User: The target is RNA polymerase subunit sigma-70 from Dietzia: MNDHSSPGPLAAALAAPVDDAVRTASSAAASEAFVQAQSLLGPRPDVESELDQWNVAVQVLAFRIEHATGVDALDSVVGLRRWGVTWETIGRAAGISRQAAHTRWGAQSRAVLDRYGTGELGGPVAADEADLIG

The starting minibinder is: SESPAELAPAYIRFMNWASEEFMKKFIDEHWDLYRRFRAGEMSDEELEEFFEIFDRFAEENRDLLSEAELEELRRLRERRR

In silico complex, binder last:
């Protein structure tokens, strides 16, 4: 490296490695989305029969907020799919059609789930594709 | 030198991939802890304690996790050192 002609701030900005900073910013957005989702949805219910629905609802609302900020929400989509949330619901949360949601995230979420889920296309990951028929 | 704060996103990603049954059980049994973790309301010391609680919970409930999920948790534990 030669400091005699250090690049100006614009050149430094264009060359800076940003993966860690992007990850940090995205994580912060996801955390705040969860905080805001719980605030909007209200306290977790005390009624046991309502807990599963509420748990899914807060995650869907957090995804909705996270996506609206413009950050990449693939990790949240993967989680929603593991919980059985349909592509129709994901699309509605993102303001796009079921087909558009599947086009945008379907292959990527399948790739992640196939790698780390049951590892088999016939298992829980393969069941994710069934909602495209309905 | 991965701090607890740097590892928290990897645990969140694991939680998004993990068995629905496993995660629902954790959330139902440890809601206050899960809420604080997801909200980013934990200090580094609290995160270390959270990771130990989560890892112990996973060992106690390994029948709800696949071998791939257990292997990923093992990798996360090795990064904590």
């Amino acid at each position: 490296m030669n400091d005699h002609s250090s690049p100006g701030p614009l050149a430094a900005a264009l060359a800076a490695p940003v993966d860690d900073a992007v990850r940090t910013a995205s994580s912060a957005a996801a955390s705040e989305a969860f905080v805001q989702a719980q605030s909007l949805l209200g306290p977790r219910p005390d009624v046991e029969s309502e807990l599963d629905q509420w748990n899914v609802a807060v995650q869907v609302l957090a995804f909705r907020i996270e996506h609206a900020t413009g950050v990449d929400a693939l990790d949240s989509v993967v989680g929603l799919r593991r919980w059985g949330v349909t592509w129709e619901t994901i699309g509605r949360a993102a303001g796009i059609s079921r087909q558009a949601a599947h086009t945008r995230w379907g292959a990527q979420s399948r790739a992640v789930l196939d790698r780390y889920g049951t590892g088999e296309l016939g298992g829980p990951v393969a069941a994710d594709e069934a909602d495209l028929i309905g | 030198s991965e701090s607890p704060a740097e590892l928290a996103p990897a645990y969140i990603r694991f939680m998004n991939w993990a068995s629905e049954e496993f995660m629902k059980k954790f959330i139902d049994e440890h809601w206050d802890l899960y809420r604080r973790f997801r909200a980013g309301e934990m200090s580094d010391e609290e995160l270390e304690e959270f990771f130990e609680i989560f890892d112990r919970f996973a060992e106690e409930n390994r029948d709800l996790l696949s071998e791939a999920e257990l292997e990923e948790l093992r990798r996360l534990r090795e990064r904590r050192r």

Expert: All structures and binding effects discussed here are predictions, not measurements.

User: What does W17N do in the binder's first helix?

Expert: Predicted affinity is lower than for the starting design, which remains our template. Trp17 rests against target Val78, Val112 and Tyr116, with a backbone hydrogen bond to Arg82. Small, polar asparagine probably covers this hydrophobic patch poorly, though the mutant cannot be placed reliably.

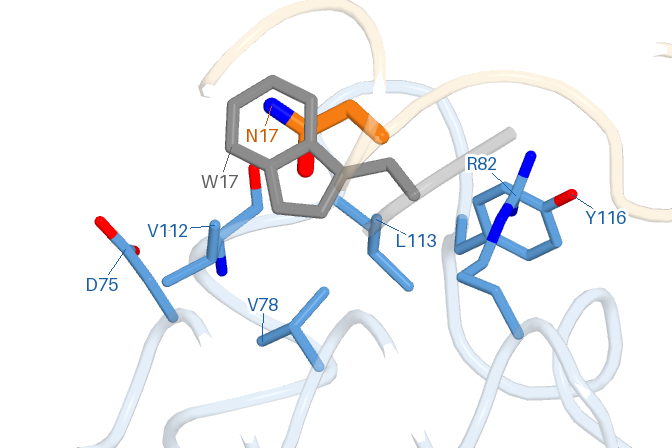
W17N, with the old side chain gray, the new one orange, and target residues including Val78, Val112 and Tyr116 blue. Only one of the repeated predictions is pictured each time, with dashes for its possible hydrogen bonds; the discussion ignores those that don't recur across predictions.

User: What about A18E with R75H?

Expert: Computed binding goes down. Binder Ala18, in a loop, makes a backbone hydrogen bond to target Arg82, while binder Arg75 in helix 5 has no stable partner. The mutant's position is uncertain, leaving the cause open.

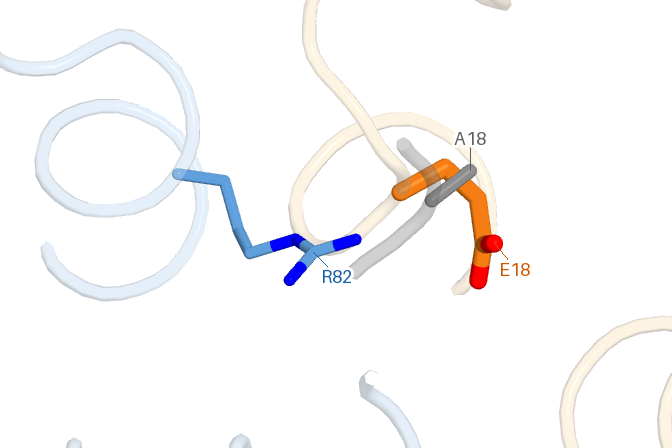
A18E overlaid on the template's pose, beside target Arg82.

User: And K24Y with A39Y?

Expert: This mutant scores below the template. Lys24 in binder helix 2 lies against target Asp52, and Ala39 in helix 3 grazes target Ser31, Phe34 and Val35. Bulky rings might crowd either site, but no dependable pose confirms that.

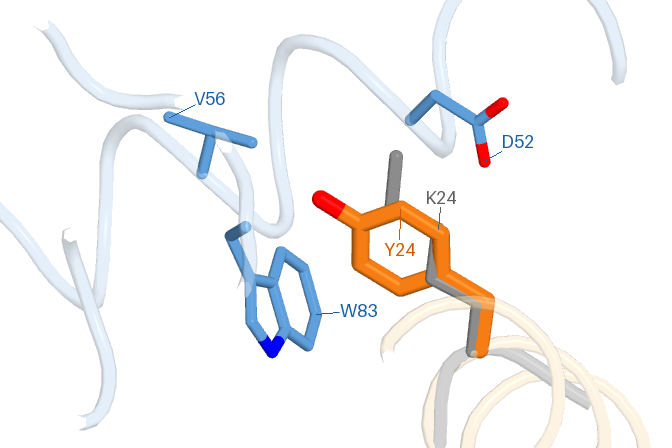
K24Y superimposed on the template, near target Asp52, Val56 and Trp83.

User: Suppose W17N comes with R38L?

Expert: The pair is predicted to impair binding. Besides losing the tryptophan, it replaces Arg38 in binder helix 3, which meets target Phe34 and hydrogen-bonds to Gln59 and, through backbone, Ser31. No clear pose emerges, and W17N alone could account for the decline.

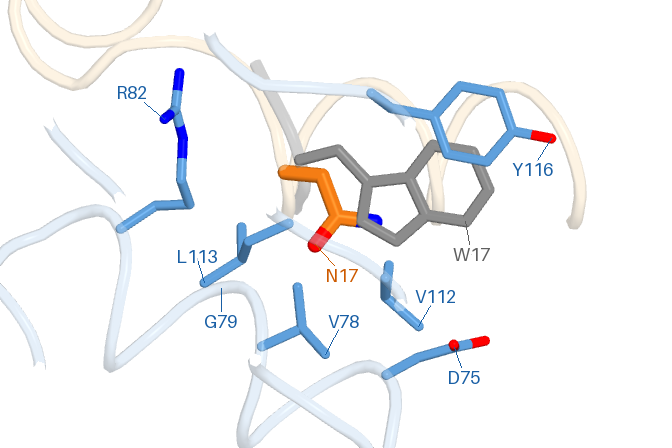
W17N in the template's pose, near target Val78, Val112 and Tyr116.

User: How do I27L and E69K fare?

Expert: Computed binding is about the same, so the template stays. Leu27 in helix 2 keeps target Trp83 and adds Asn55. In helix 5, Lys69 trades a salt bridge with target Arg82 for contact with Tyr116. Elsewhere, binder Trp17 replaces Asn16 in bonding to the target's Asp75 backbone. Gains and losses may cancel.

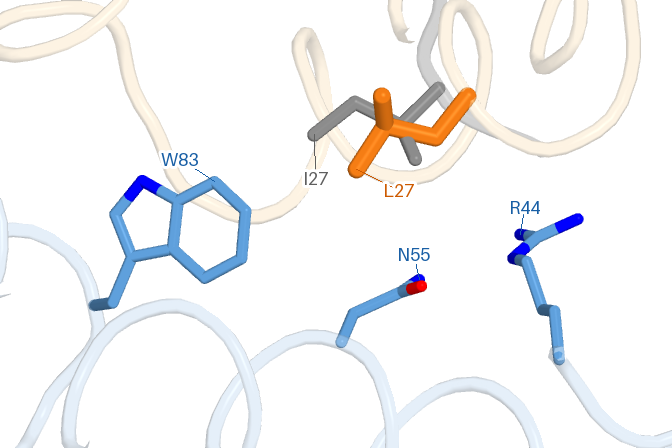
I27L with target Arg44, Asn55 and Trp83.

User: What happens with I12K and W17Y?

Expert: Predicted affinity is higher, and this becomes the template. Tyr17 still covers target Val78, Val112 and Tyr116, and now hydrogen-bonds to Asp75. A hydroxyl-bearing ring plausibly suits a greasy patch with an acidic edge. Lys12, also in helix 1, brushes target Ser27, Ala30 and Ser31, where isoleucine has no lasting contact. Either mutation could contribute.

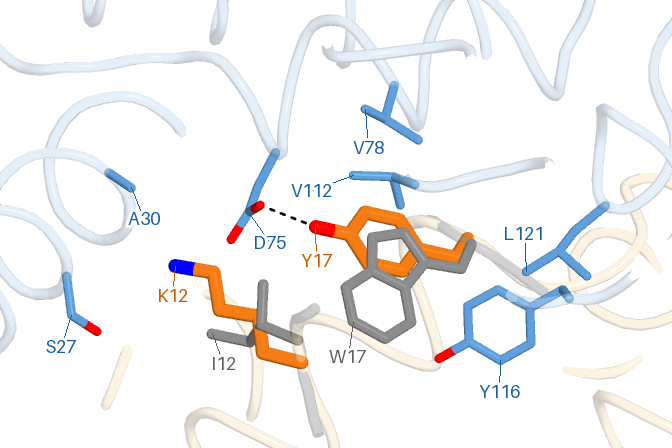
W17Y and I12K with target Ser27, Asp75, Val78, Val112 and Tyr116.

User: What about R38T, E41Q and S66P?

Expert: Computed binding drops sharply, and the mutant has no trustworthy placement. Branched threonine may disturb helix 3 where Arg38 meets target Phe34. Proline may distort the loop where Ser66 skims target Tyr116. Binder Glu41, another loop residue, has no regular partner. Their effects cannot be separated.

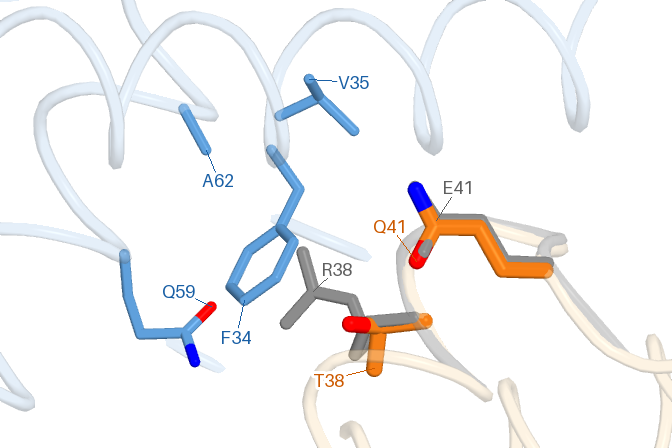
R38T and E41Q overlaid on the template, near target Phe34, Val35 and Gln59.

User: And E20K alone?

Expert: It is predicted to bind far more tightly and is carried forward. Both side chains lie against target Trp83 from helix 2, so the contacts do not explain the gain. Charge may: target Asp52 is nearby and should favor lysine over glutamate.

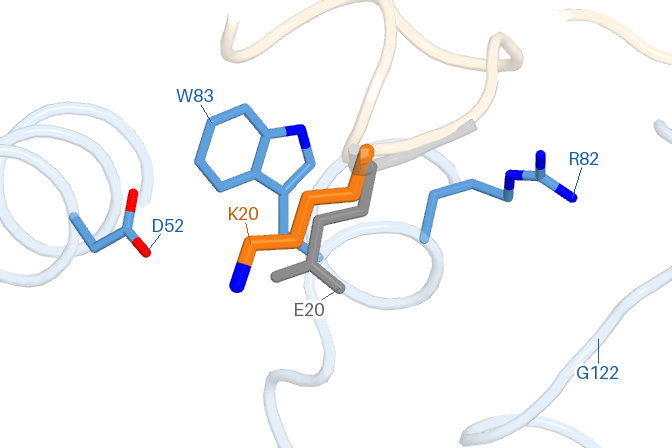
E20K with target Asp52, Arg82 and Trp83.

User: What do A39V and E69R do?

Expert: Predicted affinity is much lower. Val39 presses on target Phe34 and Val35, which alanine only grazes. Arg69 gives up the salt bridge to target Arg82 and settles against Tyr116 and Leu121. Since the E69K mutant loses that bridge without a net penalty, crowding by valine or arginine may matter too.

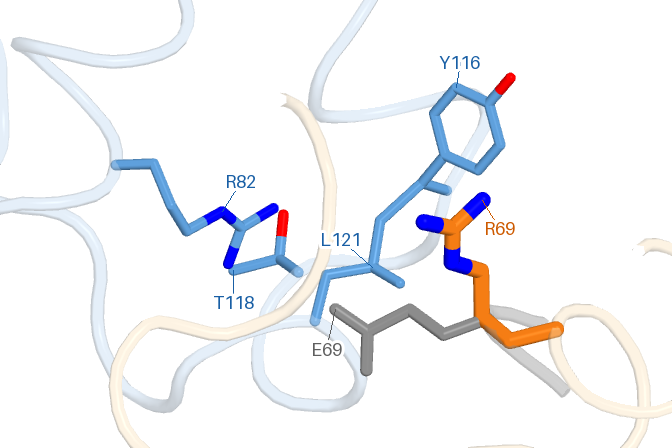
E69R with target Arg82, Tyr116 and Leu121.

User: How about M23E with E69N?

Expert: The mutant scores below the template. Glu23 in helix 2 hydrogen-bonds to target Trp83, which methionine hardly reaches, but binder Ile27 loses contact with that ring. Asn69 exchanges the bridge to target Arg82 for a bond to the Tyr116 backbone. The new bonds apparently do not repay the losses.

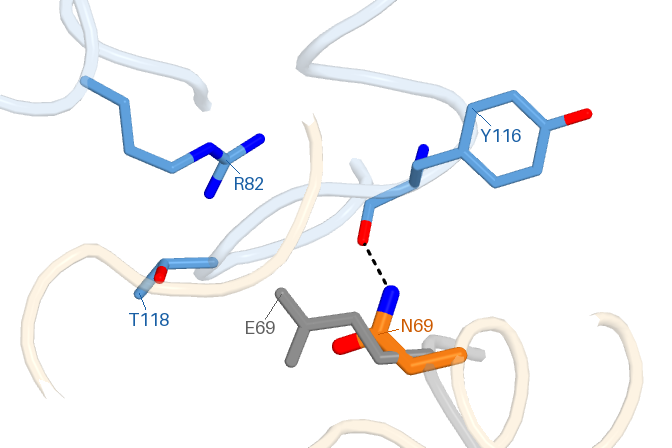
E69N with target Arg82, Tyr116 and Thr118.

User: And K12M with M23L?

Expert: Computed binding goes down. Leu23 makes fuller contact with target Trp83, but Met12 cannot supply lysine's hydrogen bond to the target's Ser27 backbone and finds no substitute. Losing that polar link is a plausible cause, though it is not isolated.

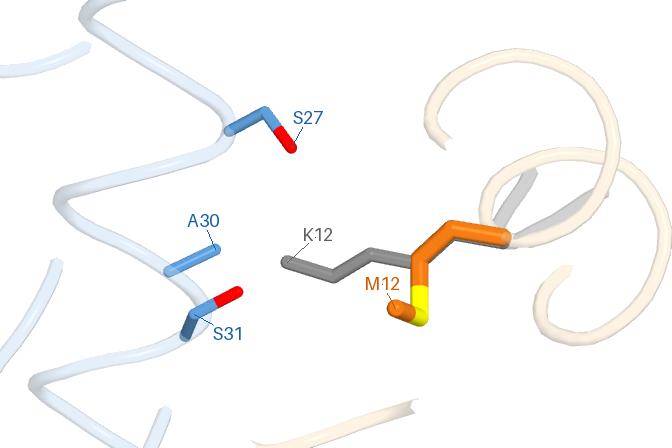
K12M with target Ser27, Ala30 and Ser31.

User: What follows from Y17R and S19P?

Expert: They are predicted to impair binding. Arg17 retains target Arg82 and Val112 but loses Asp75, Val78 and Tyr116. Pro19, in the loop after helix 1, sits against target Arg82 more fully than serine. The missing aromatic ring seems the likelier problem, consistent with W17N.

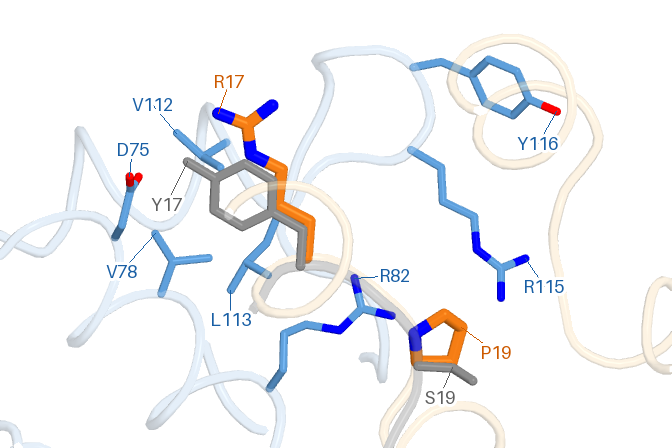
Y17R and S19P with target Asp75, Val78, Arg82 and Tyr116.

User: What if S19P comes with R79K?

Expert: This scores above the template and replaces it. Pro19 again leans on target Arg82, and binder Pro9 gains target Arg23. Neither residue at binder position 79, in helix 5, engages the target consistently. Proline may stiffen the loop usefully, although R79K could contribute indirectly.

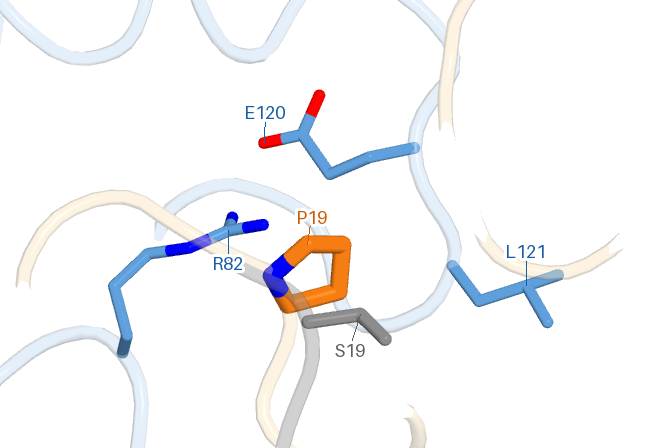
S19P with target Arg82, Glu120 and Leu121.

User: How do Y17N and K20R fare?

Expert: The mutant is predicted to bind far more weakly. Asn17 keeps target Arg82 and Tyr116 but loses Asp75, Val78 and Val112. Arg20 adds a hydrogen bond to the target's Trp83 backbone. Uncovering the hydrophobic patch again looks costly, though arginine's share is unknown.

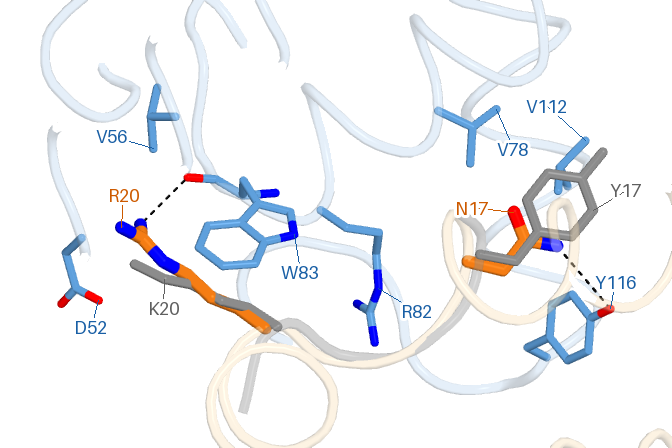
Y17N and K20R with target Val78, Trp83, Val112 and Tyr116.

User: What about L7A, R13M and A18L?

Expert: Computed binding goes up, and all three enter the template. In helix 1, position 7 stays off the interface, while Met13 touches target Asp75 without arginine's salt bridge. Leu18 only brushes target Arg82, losing the backbone bond. Meanwhile, binder Phe14 and Asn16 gain contacts with target Tyr116 and Gly79, respectively. The helix may seat better, but no single mutation can be credited.

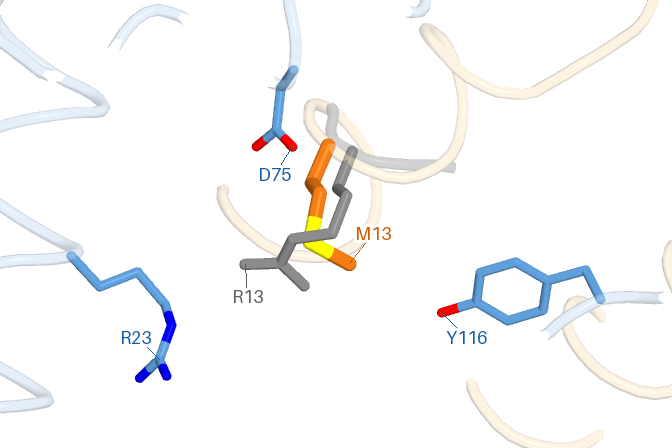
R13M with target Arg23, Asp75 and Tyr116.

User: And R38E?

Expert: Predicted affinity is essentially unchanged, so the template keeps Arg38. Glutamate preserves both the backbone hydrogen bond to target Ser31 and the contact with Phe34. Neither requires a positive charge, which may explain the tolerance.

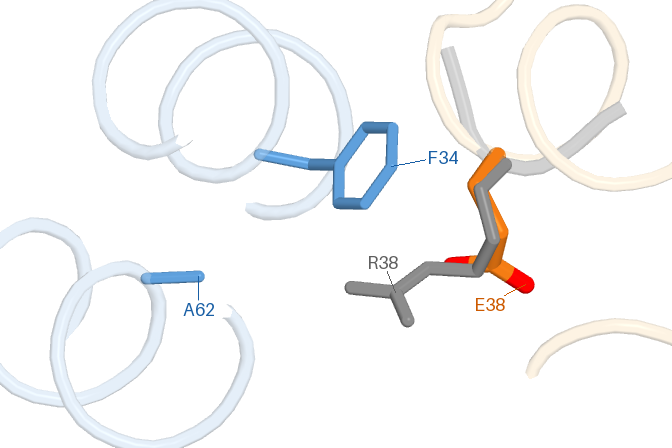
R38E with target Phe34 and Ala62.

User: What do K12Q, M23F and R38Y do?

Expert: Together they score below the template. Gln12 still hydrogen-bonds to target Ser27 and Ser31, Phe23 gains packing against target Arg82 and Trp83, and Tyr38 keeps arginine's contacts. Binder Asn16 loses its packing against target Gly79, but the contacts otherwise offer little explanation.

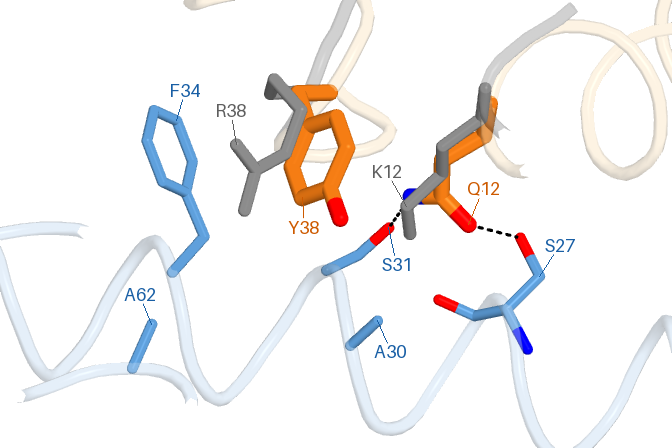
K12Q and R38Y with target Ser27, Ser31 and Phe34.

User: How about L18S, K20R and D28L?

Expert: Predicted affinity is lower. In helix 2, Leu28 touches target Glu48 but forfeits aspartate's salt bridge to Arg44 and hydrogen bond to Asn55, a likely cost at this polar site. Ser18, like leucine, skims target Arg82. Arg20 keeps lysine's salt bridge to target Asp52 and adds a bond to the Trp83 backbone. Binder Asn16 also loses its hold on target Gly79.

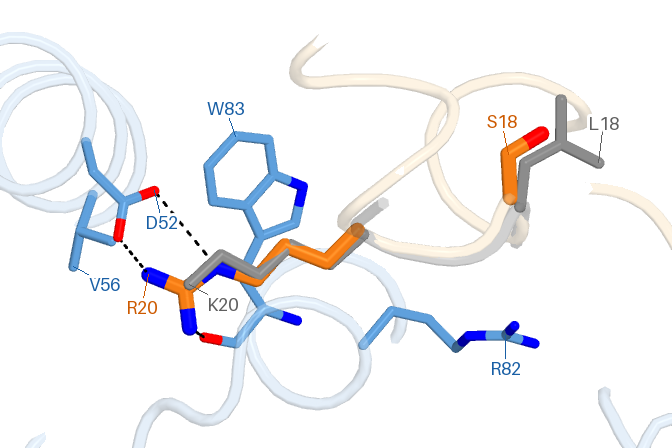
K20R and L18S with target Asp52, Arg82 and Trp83.

User: Which design comes out best overall?

Expert: The template carrying L7A, I12K, R13M, W17Y, A18L, S19P, E20K and R79K is predicted to bind far more tightly than the start, with a confidently modelled interface.

Its sequence is: SESPAEAAPAYKMFMNYLPKEFMKKFIDEHWDLYRRFRAGEMSDEELEEFFEIFDRFAEENRDLLSEAELEELRRLREKRR

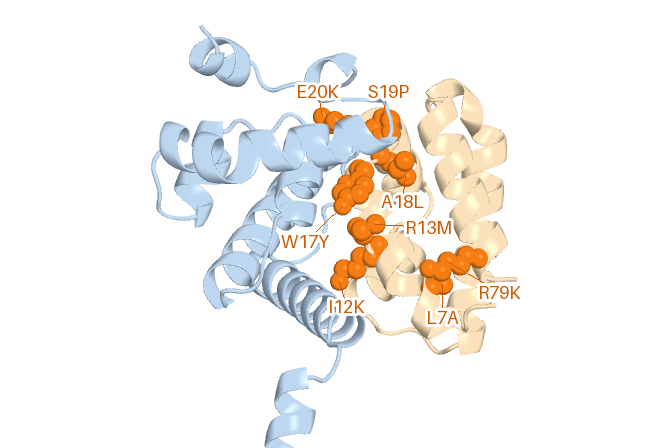
The final complex, with the target pale blue, the binder pale orange and side chains differing from the start as orange spheres.

User: What does this target want from a binder?

Expert: The predictions favor an aromatic residue at binder position 17 over target Val78, Val112 and Tyr116, with tyrosine also bonding to Asp75. They favor lysine at 20, beside target Asp52 and Trp83, the clearest gain from a single mutation.

Combined mutations give more tentative support to Lys12 by target Ser27 and Ser31, Met13 by target Asp75, Pro19 and Glu69 by target Arg82, and Asp28 by target Arg44 and Asn55. Binder Trp31, Arg35 and Arg38 surround target Phe34, with glutamate also tolerated at 38.

They argue against asparagine or arginine at 17 and glutamate at 20. Less certainly, they disfavor enlarging binder Ala39, replacing Met23, or putting hydrophobic side chains at 12 and 28.